# Substitutions in a nanobody directed at a bacterial putative thiol peroxidase

The target is a putative thiol peroxidase from bacteria: MTAPTKAPSAQVSSTTTQTDGYSTEPKILSVTPSLDTPVCDLQAHRFNDEAAQLPGDVVVMNVSMDLPFAINRFCLTGNVDHIKVLSDHRDGAFGLAYGVLIKELRLLARAIFVLDKNDVVRYVELVPEATTPPDYDAALGAARKLL

The starting nanobody, numbered sequentially along its chain, is: QVQLVESGGGLVQPGGSLRLSCAASGSISGINPMGWYRQAPGKQRELVAHIFPGGMILYADSVKGRFTISRDNAKNTVYLQMNSLKPEDTAVYYCNEYSDDTRRYYLGPDDPDISWGQGTQVTVSS

Predicted complex (target, then binder):
């Protein structure tokens, strides 16, 4: 039996963690335009709270174009410590690989990707409006089905 | 009820090319994700390529750089240009469309909102 199809790999800054790792855990990629906006702030905090309560080893990653310094300040002041918060600011490599880079703005579209333990994409939510939050329960449910 | 009609499969030598097409009818053109999965004998159906509203595209790593998916939204038709074909690309290729407009997509064969075509055989013989 051949291996399942894998998600695109991308290198992100501010951590040594990459989205193309061969982790044995399902992953939630929470993509936001910028953590400096209210909806993105709530999205990161909601996943941070939910990650703390997940029964398995689901890895939750927030990805935005914010500079690593801004991300560090956001995480420290907001006590965001149950998720990985990653920057795609250098080359937009994640945004290009996942098709979520808004080139004119150099911001990422709001989206959710859920990857299984083999890094195969199993769930996608594309949120068309900047003020609309993602469906957190659907994303968490999709991740739980992969445990 | 959405109906999906695939065409373009066949027998080809290694290194050859084929172009698959899939016309969807009975759905709202241009807003539902469409794509291709494939299934070799004795194996699970696997993603090949998928195109989403707004132009986002996902490819399997095994076909990236060799296959190109495109869509004619006016005709609600998706195409798969397959270049540099290899024997391991031999499979039945299934077109699919998500019939739900909710922006949430489960990328596996189990999603009840997925409509499947009957499949078209692609055989790459050495």
């Amino acid at each position: 039996m051949t291996a399942p199809t894998k998600a695109p790999s991308a290198q992100v800054s501010s951590t040594t963690t990459q989205t193309d790792g061969y982790s044995t855990e399902p992953k939630i990629l929470s993509v936001t335009p910028s953590l400096d906006t209210p909806v993105c702030d709530l999205q990161a905090h909601r996943f941070n709270d939910e990650a703390a309560q997940l029964p398995g080893d689901v890895v939750v990653m927030n990805v935005s174009m914010d500079l690593p310094f801004a991300i560090n300040r956001f995480c420290l002041t907001g006590n965001v410590d149950h998720i990985k918060v990653l920057s795609d600011h250098r080359d937009g490599a994640f945004g290009l690989a996942y098709g979520v880079l808004i080139k004119e703005l150099r911001l990422l579209a709001r989206a959710i990707f859920v990857l299984d333990k083999n890094d195969v994409v199993r769930y996608v939510e594309l949120v068309p409006e900047a003020t609309t939050p993602p469906d957190y329960d659907a994303a968490l449910g999709a991740a739980r089905k992969l445990l | 009820q959405v109906q999906l009609v695939e065409s373009g499969g066949g027998l080809v030598q290694p290194g050859g090319s084929l172009r698959l097409s899939c016309a969807a009818s009975g759905s709202i053109s241009g807003i539902n994700p469409m794509g291709w999965y494939r299934q070799a004998p004795g194996k699970q159906r696997e993603l090949v390529a998928h195109i989403f509203p707004g132009g986002m595209i996902l490819y399997a790593d095994s076909v990236k750089g060799r296959f190109t998916i495109s869509r004619d939204n006016a005709k609600n038709t998706v195409y798969l240009q397959m270049n540099s074909l290899k024997p391991e690309d031999t499979a039945v290729y299934y077109c699919n469309e998500y019939s739900d407009d909710t922006r949430r997509y489960y990328l596996g064969p189990d999603d009840p909102d997925i409509s499947w075509g009957q499949g078209t055989q692609v055989t790459v013989s050495s």

All structures and outcomes described here come from computation, and none has been measured by experiment.

## CDR3 along the target strand

The first candidate, Y59H+Y106K+L107A, is predicted to leave the binder holding the target far less tightly than the starting design does. Beforehand, Tyr59 in CDR2 only grazes target Lys6, while Tyr106 in CDR3 rests against target Tyr123. Binder Leu107 lies against target Val121, Arg122 and Val124, and shares a backbone hydrogen bond with that arginine. The variant cannot be placed reliably. Losing an aromatic ring and most of a leucine plausibly uncovers the target strand, but the three effects cannot be separated.

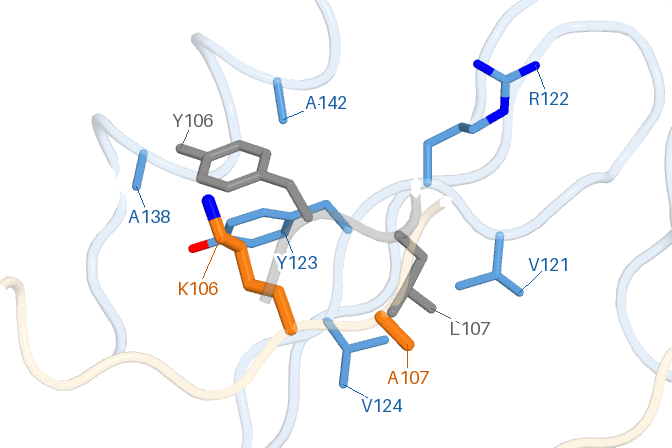
Y106K+L107A is laid onto the earlier pose beside target Val121 to Val124, with old side chains gray, new ones orange and target residues blue. In every panel, a dashed line is a polar contact in that particular model; some don't hold up in repeat predictions, and the text doesn't count them.

The Y106G variant shows poorer predicted binding than the starting design. Glycine removes the ring that meets target Tyr123 and makes the backbone more flexible. Either change could explain the loss, and no dependable pose is available to distinguish them.

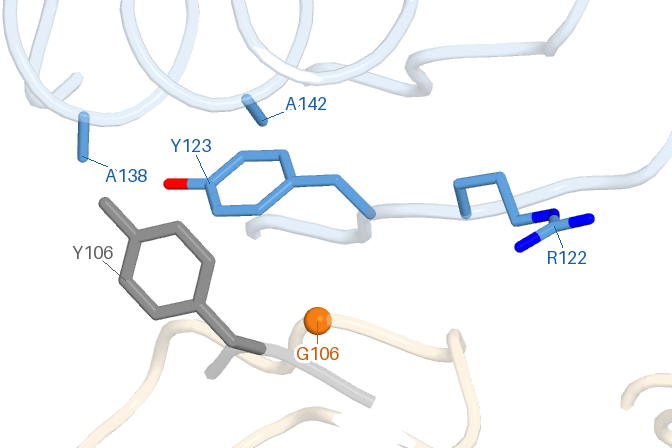
Y106G is shown with target Arg122, Tyr123, Ala138 and Ala142.

According to the prediction, the R103N+R104S+G108D variant binds the target better than the starting design. Binder Arg103 and Arg104 originally form salt bridges with target Glu125 and Asp135, respectively, and both bridges disappear. In a shifted pose, Asn103 keeps the backbone hydrogen bond to target Leu126 and touches target Pro128, while Ser104 contacts and hydrogen-bonds to target Tyr123. Position 108 has no steady partner before or after. Short polar side chains may let CDR3 settle more easily along the strand, although no single substitution can be credited. All three are carried forward.

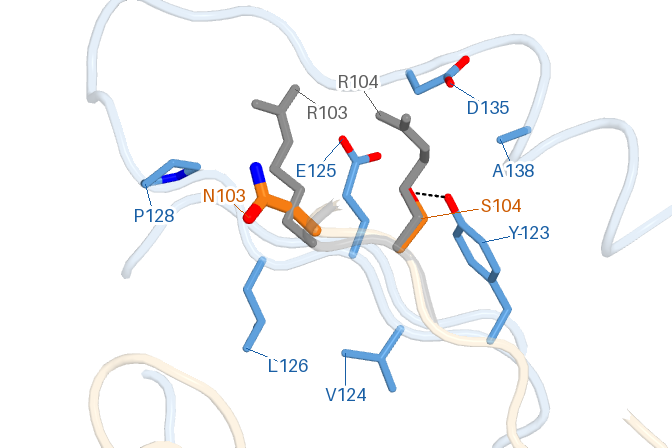
R103N+R104S is shown with target Tyr123, Glu125, Leu126, Pro128 and Asp135.

In the model, Y105H leaves the binder attached far less tightly than the best design so far. Binder Tyr105 forms a backbone hydrogen bond with target Val124, which histidine could in principle retain, yet the variant finds no convincing pose. That bond alone does not explain the result; the larger ring may help hold CDR3 in shape.

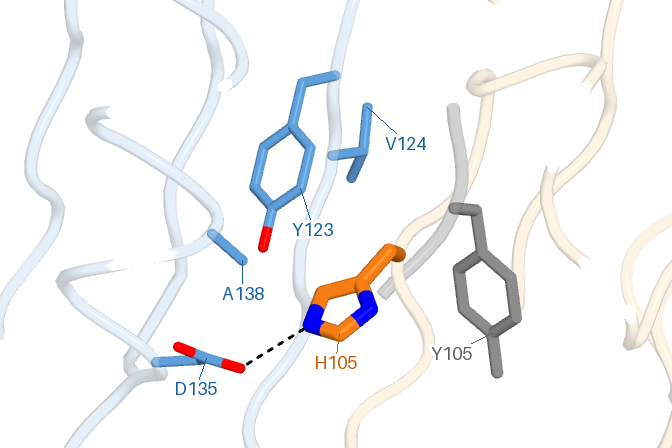
Y105H is shown with target Tyr123, Val124, Asp135 and Ala138.

## The hydrophobic contacts of CDR2 and CDR3

The M56A variant shows much poorer predicted binding than the best design so far. Met56 in CDR2 reaches target Gly99, Phe113 and Leu126, a largely nonpolar patch. With alanine, the position of the binder becomes uncertain, presumably because a methyl group is too short to cover this surface.

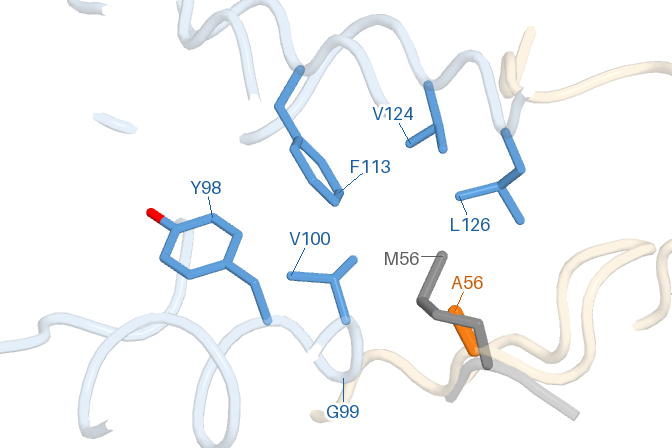
M56A is laid onto the earlier pose near target Tyr98, Gly99, Phe113 and Leu126.

According to the prediction, the F52N variant binds far worse than the best design so far. Phe52 in CDR2 sits against target Val124 and Leu126, and no reliable complex emerges once it is replaced. A small polar amide is likely a poor partner for two aliphatic side chains that cannot hydrogen-bond with it.

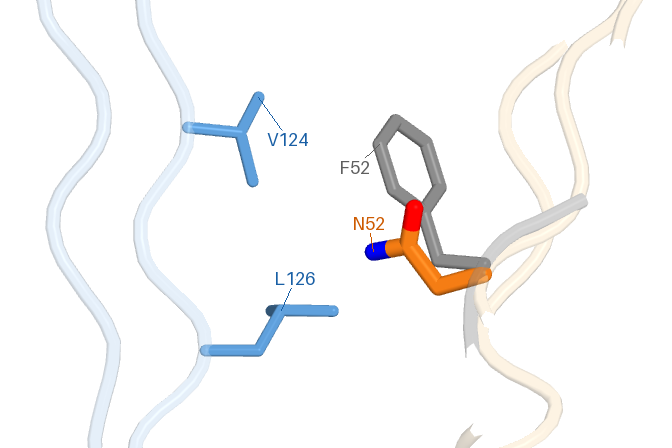
F52N is laid onto the earlier pose beside target Val124 and Leu126.

F52W+Y105F+L107D is expected to leave the binder holding the target far less tightly. This candidate enlarges the ring facing target Val124 and Leu126, removes the hydroxyl of binder Tyr105, and puts a carboxylate where leucine meets target Val121, Arg122 and Val124. Its pose is unresolved. A charge beside two valines could be costly despite the nearby arginine, but the other substitutions may contribute as well.

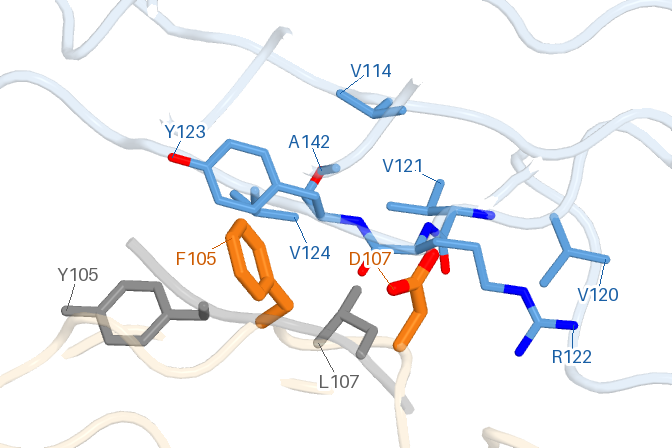
Y105F+L107D is laid onto the earlier pose along target Val120 to Val124.

The L107F variant shows poorer computed binding than the best design so far. Phenylalanine touches the same target residues as leucine, Val121, Arg122 and Val124, and retains the backbone hydrogen bond. The contacts therefore leave the loss unexplained, though a flat, rigid ring may fit the site less closely.

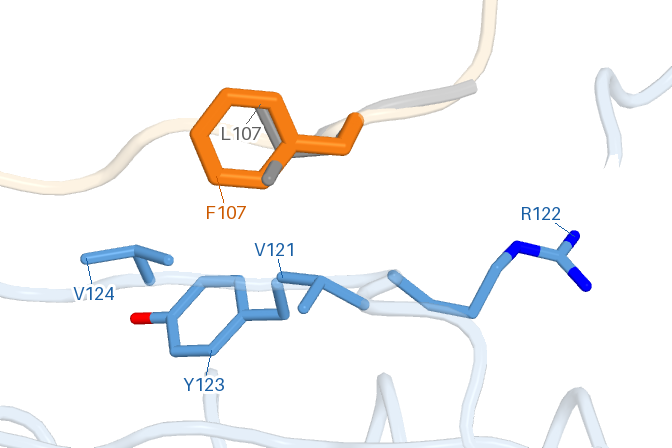
L107F is shown with target Val121 to Val124.

According to the prediction, the M56L variant binds better than the best design so far. The pose shifts, and binder position 56 exchanges target Gly99 and Leu126 for target Tyr98 while staying against target Phe113. Leucine is hydrophobic like methionine but less flexible, which may suit these two aromatic rings. The substitution is carried forward.

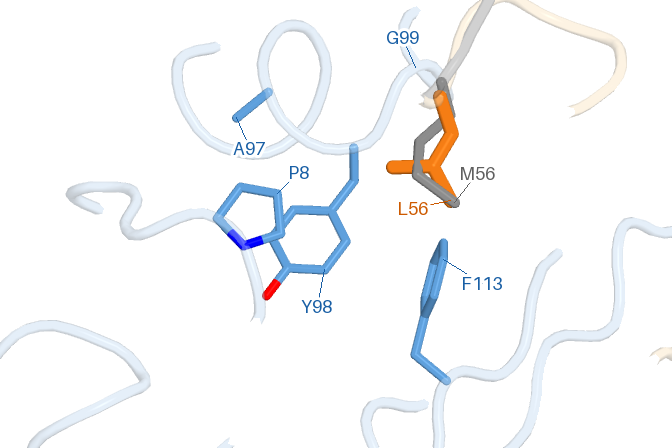
M56L is shown near target Pro8, Tyr98, Gly99 and Phe113, with the old binder laid onto the new pose.

## In and around the two contact loops

In the model, D100S leaves the binder attached less tightly than the best design so far. Neither aspartate nor serine at this CDR3 position has a steady target contact. Elsewhere, binder Leu58 gains a contact with target Pro8, and binder Asn103 comes to rest against target Leu126. These gains do not account for a loss, which may instead reflect a role for the aspartate in shaping the loop.

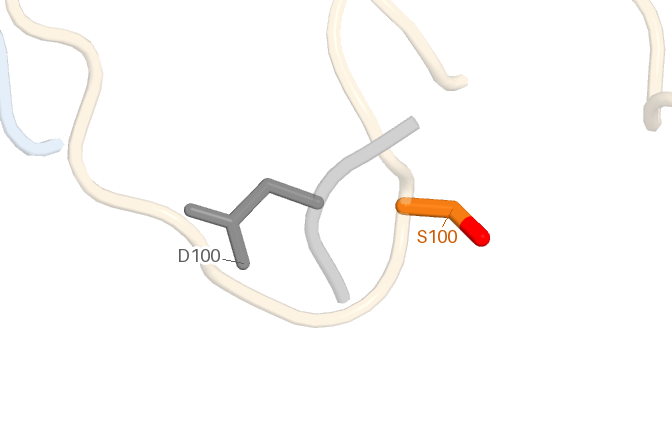
D100S is shown with the old binder laid onto the new pose and no target residue close enough to draw.

The S104T variant shows poorer predicted binding. Threonine touches target Tyr123 and Glu125 but lacks the hydrogen bond that serine makes to the tyrosine, and binder Asp61 loses its contact with target Lys6. The added methyl group may turn the hydroxyl away from its partner.

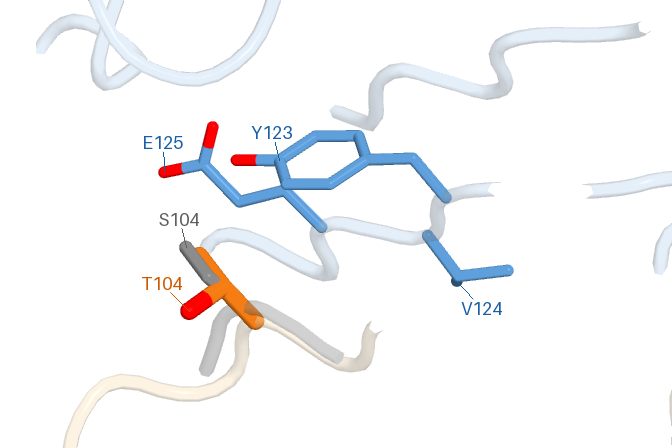
S104T is shown with target Tyr123, Val124 and Glu125.

According to the prediction, the G55Y+Y59R+Y106G variant binds far worse than the best design so far. Binder Gly55 only brushes target Gly99, as binder Tyr59 does target Thr5 and Lys6. The candidate adds bulk and charge at these margins, removes the ring lying against target Tyr123, and yields no trustworthy pose. Y106G is unfavorable alone in the starting design and may contribute here, but the effects of the CDR2 substitutions remain unknown.

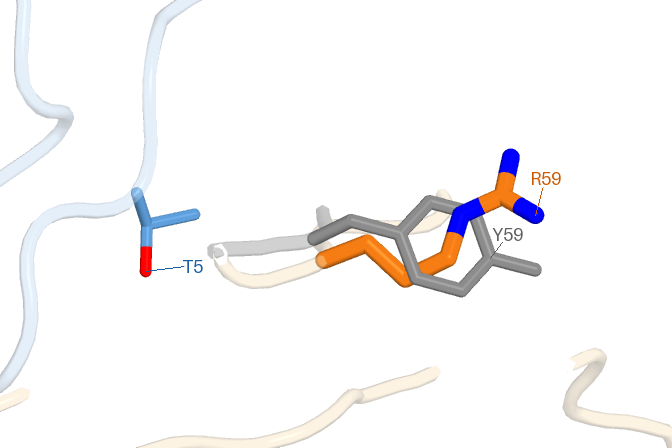
Y59R is shown with target Thr5.

L56Y+S104M+Y105F is expected to leave the binder holding the target far less tightly, and its placement is uncertain. Tyrosine may be too large for the space that Leu56 occupies against target Tyr98 and Phe113, and methionine lacks the hydroxyl of Ser104, the residue that hydrogen-bonds to target Tyr123. Phenylalanine preserves the ring of binder Tyr105, which by now lies against target Val124 as well as pairing with its backbone. The loss cannot be assigned to any one substitution.

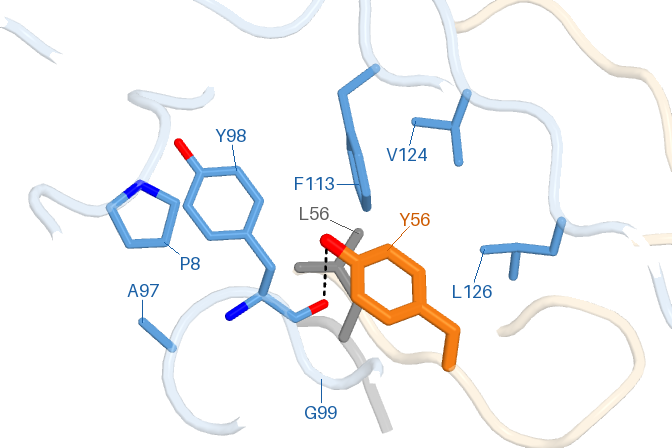
L56Y is shown with target Pro8, Tyr98, Phe113, Val124 and Leu126.

## The flanks of CDR3

The D113Y variant shows better predicted binding than the best design so far. Binder position 113 makes no lasting contact with the target as either aspartate or tyrosine, so direct contacts do not explain the gain. Replacing a charge with an aromatic ring may influence how CDR3 folds against the rest of the nanobody. The substitution is carried forward.

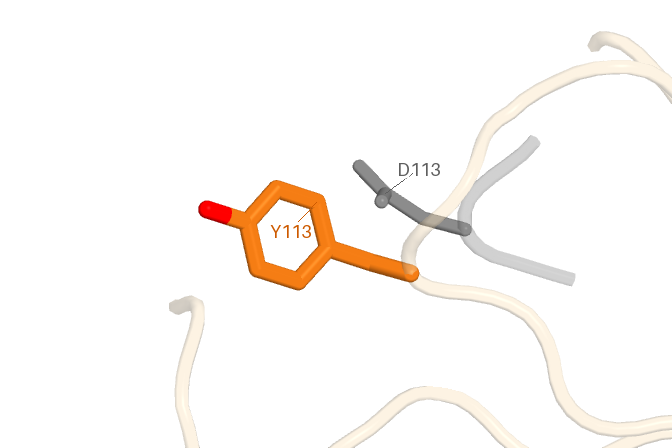
D113Y is shown with no target residue close enough to draw.

According to the prediction, the T102S variant binds far worse than the best design so far. Neither residue steadily touches the target, but binder Tyr105 loses a contact with target Leu126. Because β-branched residues favor an extended backbone, Thr102 may help align the adjoining segment with the target strand.

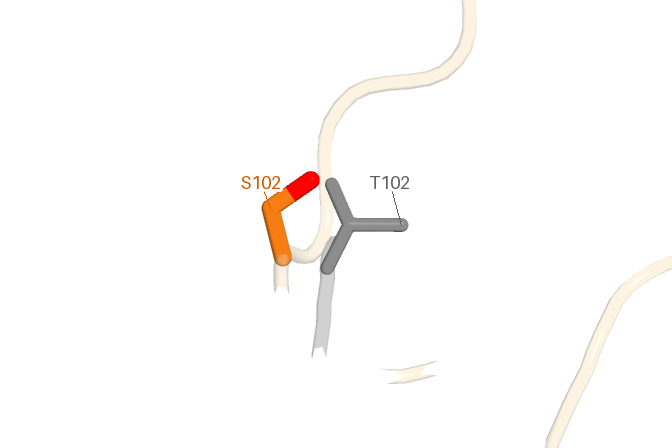
T102S is shown with no target residue near enough to include.

In the model, D100S, now made alongside binder Tyr113, leaves the binder attached far less tightly. Position 100 again has no steady partner. Binder Gln44 gains a contact with target Met1, while binder Pro53 and Tyr105 both lose theirs with target Leu126. A loss in two backgrounds supports the inference that Asp100 helps arrange the contact loops indirectly.

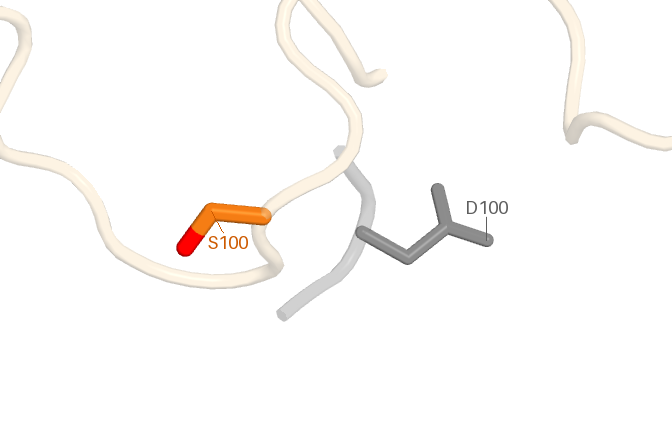
D100S is shown with the old binder laid onto the new pose and no target residue within drawing range.

## The sites at target Tyr98 and Tyr123

The L56I variant shows much poorer predicted binding than the best design so far. Leu56 at this stage contacts target Pro8, Tyr98 and Phe113, whereas isoleucine meets target Gly99, Val100 and Leu126 in a shifted pose. Binder Phe52 also parts from target Val124, and binder Tyr105 no longer rests against target Val124 or Leu126. Since the two side chains are isomers, the likely cause is shape: branching next to the backbone may keep isoleucine from reaching the aromatic patch.

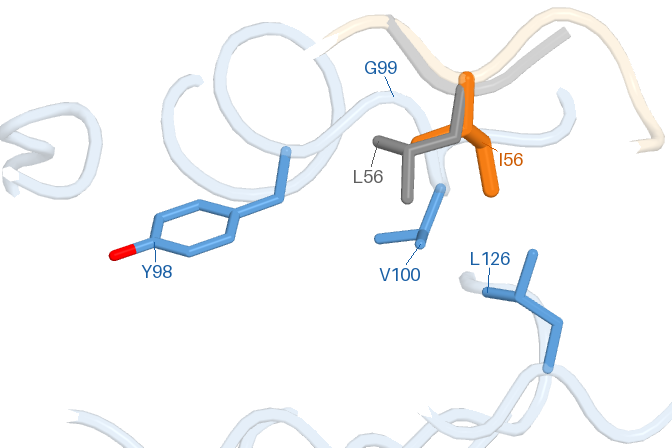
L56I is shown with target Tyr98, Gly99, Val100 and Leu126, with the old binder laid onto the new pose.

According to the prediction, the S104T variant, made this time alongside binder Tyr113, binds far worse than the best design so far. Threonine again touches target Tyr123 and Glu125 without hydrogen-bonding to the tyrosine. The repetition suggests that the added contact cannot replace that bond, although the contacts do not show why the penalty is larger here.

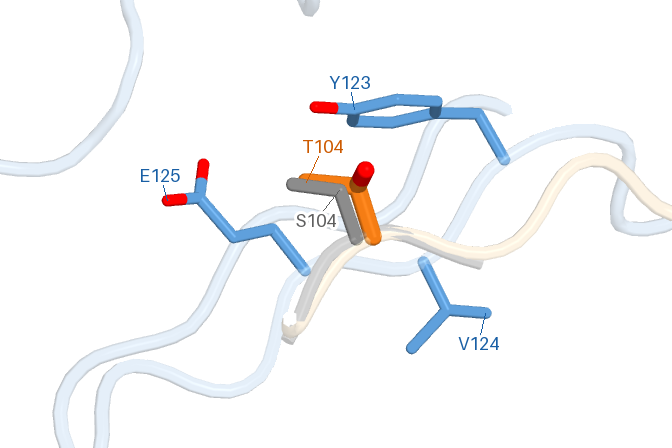
S104T is shown beside target Tyr123, Val124 and Glu125.

## The interface as a whole

The best design overall carries M56L+R103N+R104S+G108D+D113Y. It is predicted to bind far better than the starting design, and its interface is modelled with moderate confidence.

Its sequence is: QVQLVESGGGLVQPGGSLRLSCAASGSISGINPMGWYRQAPGKQRELVAHIFPGGLILYADSVKGRFTISRDNAKNTVYLQMNSLKPEDTAVYYCNEYSDDTNSYYLDPDDPYISWGQGTQVTVSS

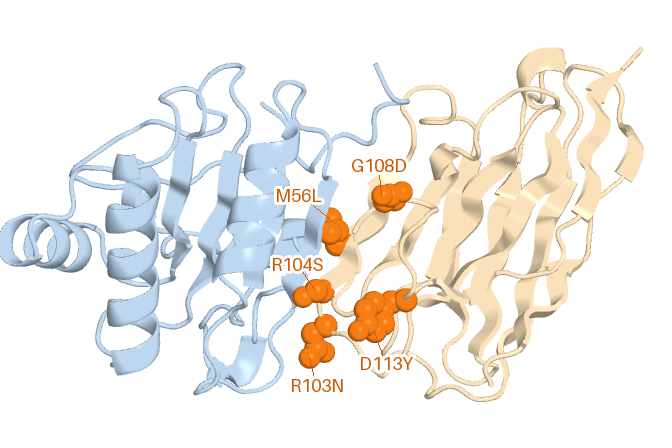
The whole final complex is shown with the target pale blue, the binder pale orange and the side chains that differ from the start as orange spheres.

The predictions favor a CDR3 that pairs with the target strand, with binder residues 103, 105 and 107 forming backbone hydrogen bonds to target Leu126, Val124 and Arg122, respectively. Along this segment they favor serine at 104 to hydrogen-bond with target Tyr123, tyrosines at 105 and 106 to cover the strand, and leucine at 107 beside target Val121. Binder Asn103 and Asp108 are supported only as a set with Ser104, a combination that fares better than the starting residues despite giving up two salt bridges.

In CDR2, the predictions favor hydrophobic side chains of a particular shape: phenylalanine at 52 against target Val124, and leucine at 56 against target Pro8, Tyr98 and Phe113. Binder Pro53 and Leu58 add contacts with target Leu126 and Val121, though neither is varied. Away from direct contact, the preferred binder residues are Asp100, Thr102 and Tyr113.

The substitutions to avoid, on these predictions, are those that shrink the contacting side chains at binder positions 52, 56, 105 and 106. Seemingly conservative exchanges also call for caution, since isoleucine at 56, serine at 102, threonine at 104 and phenylalanine at 107 each preserve the general chemistry of the site and still weaken the computed binding.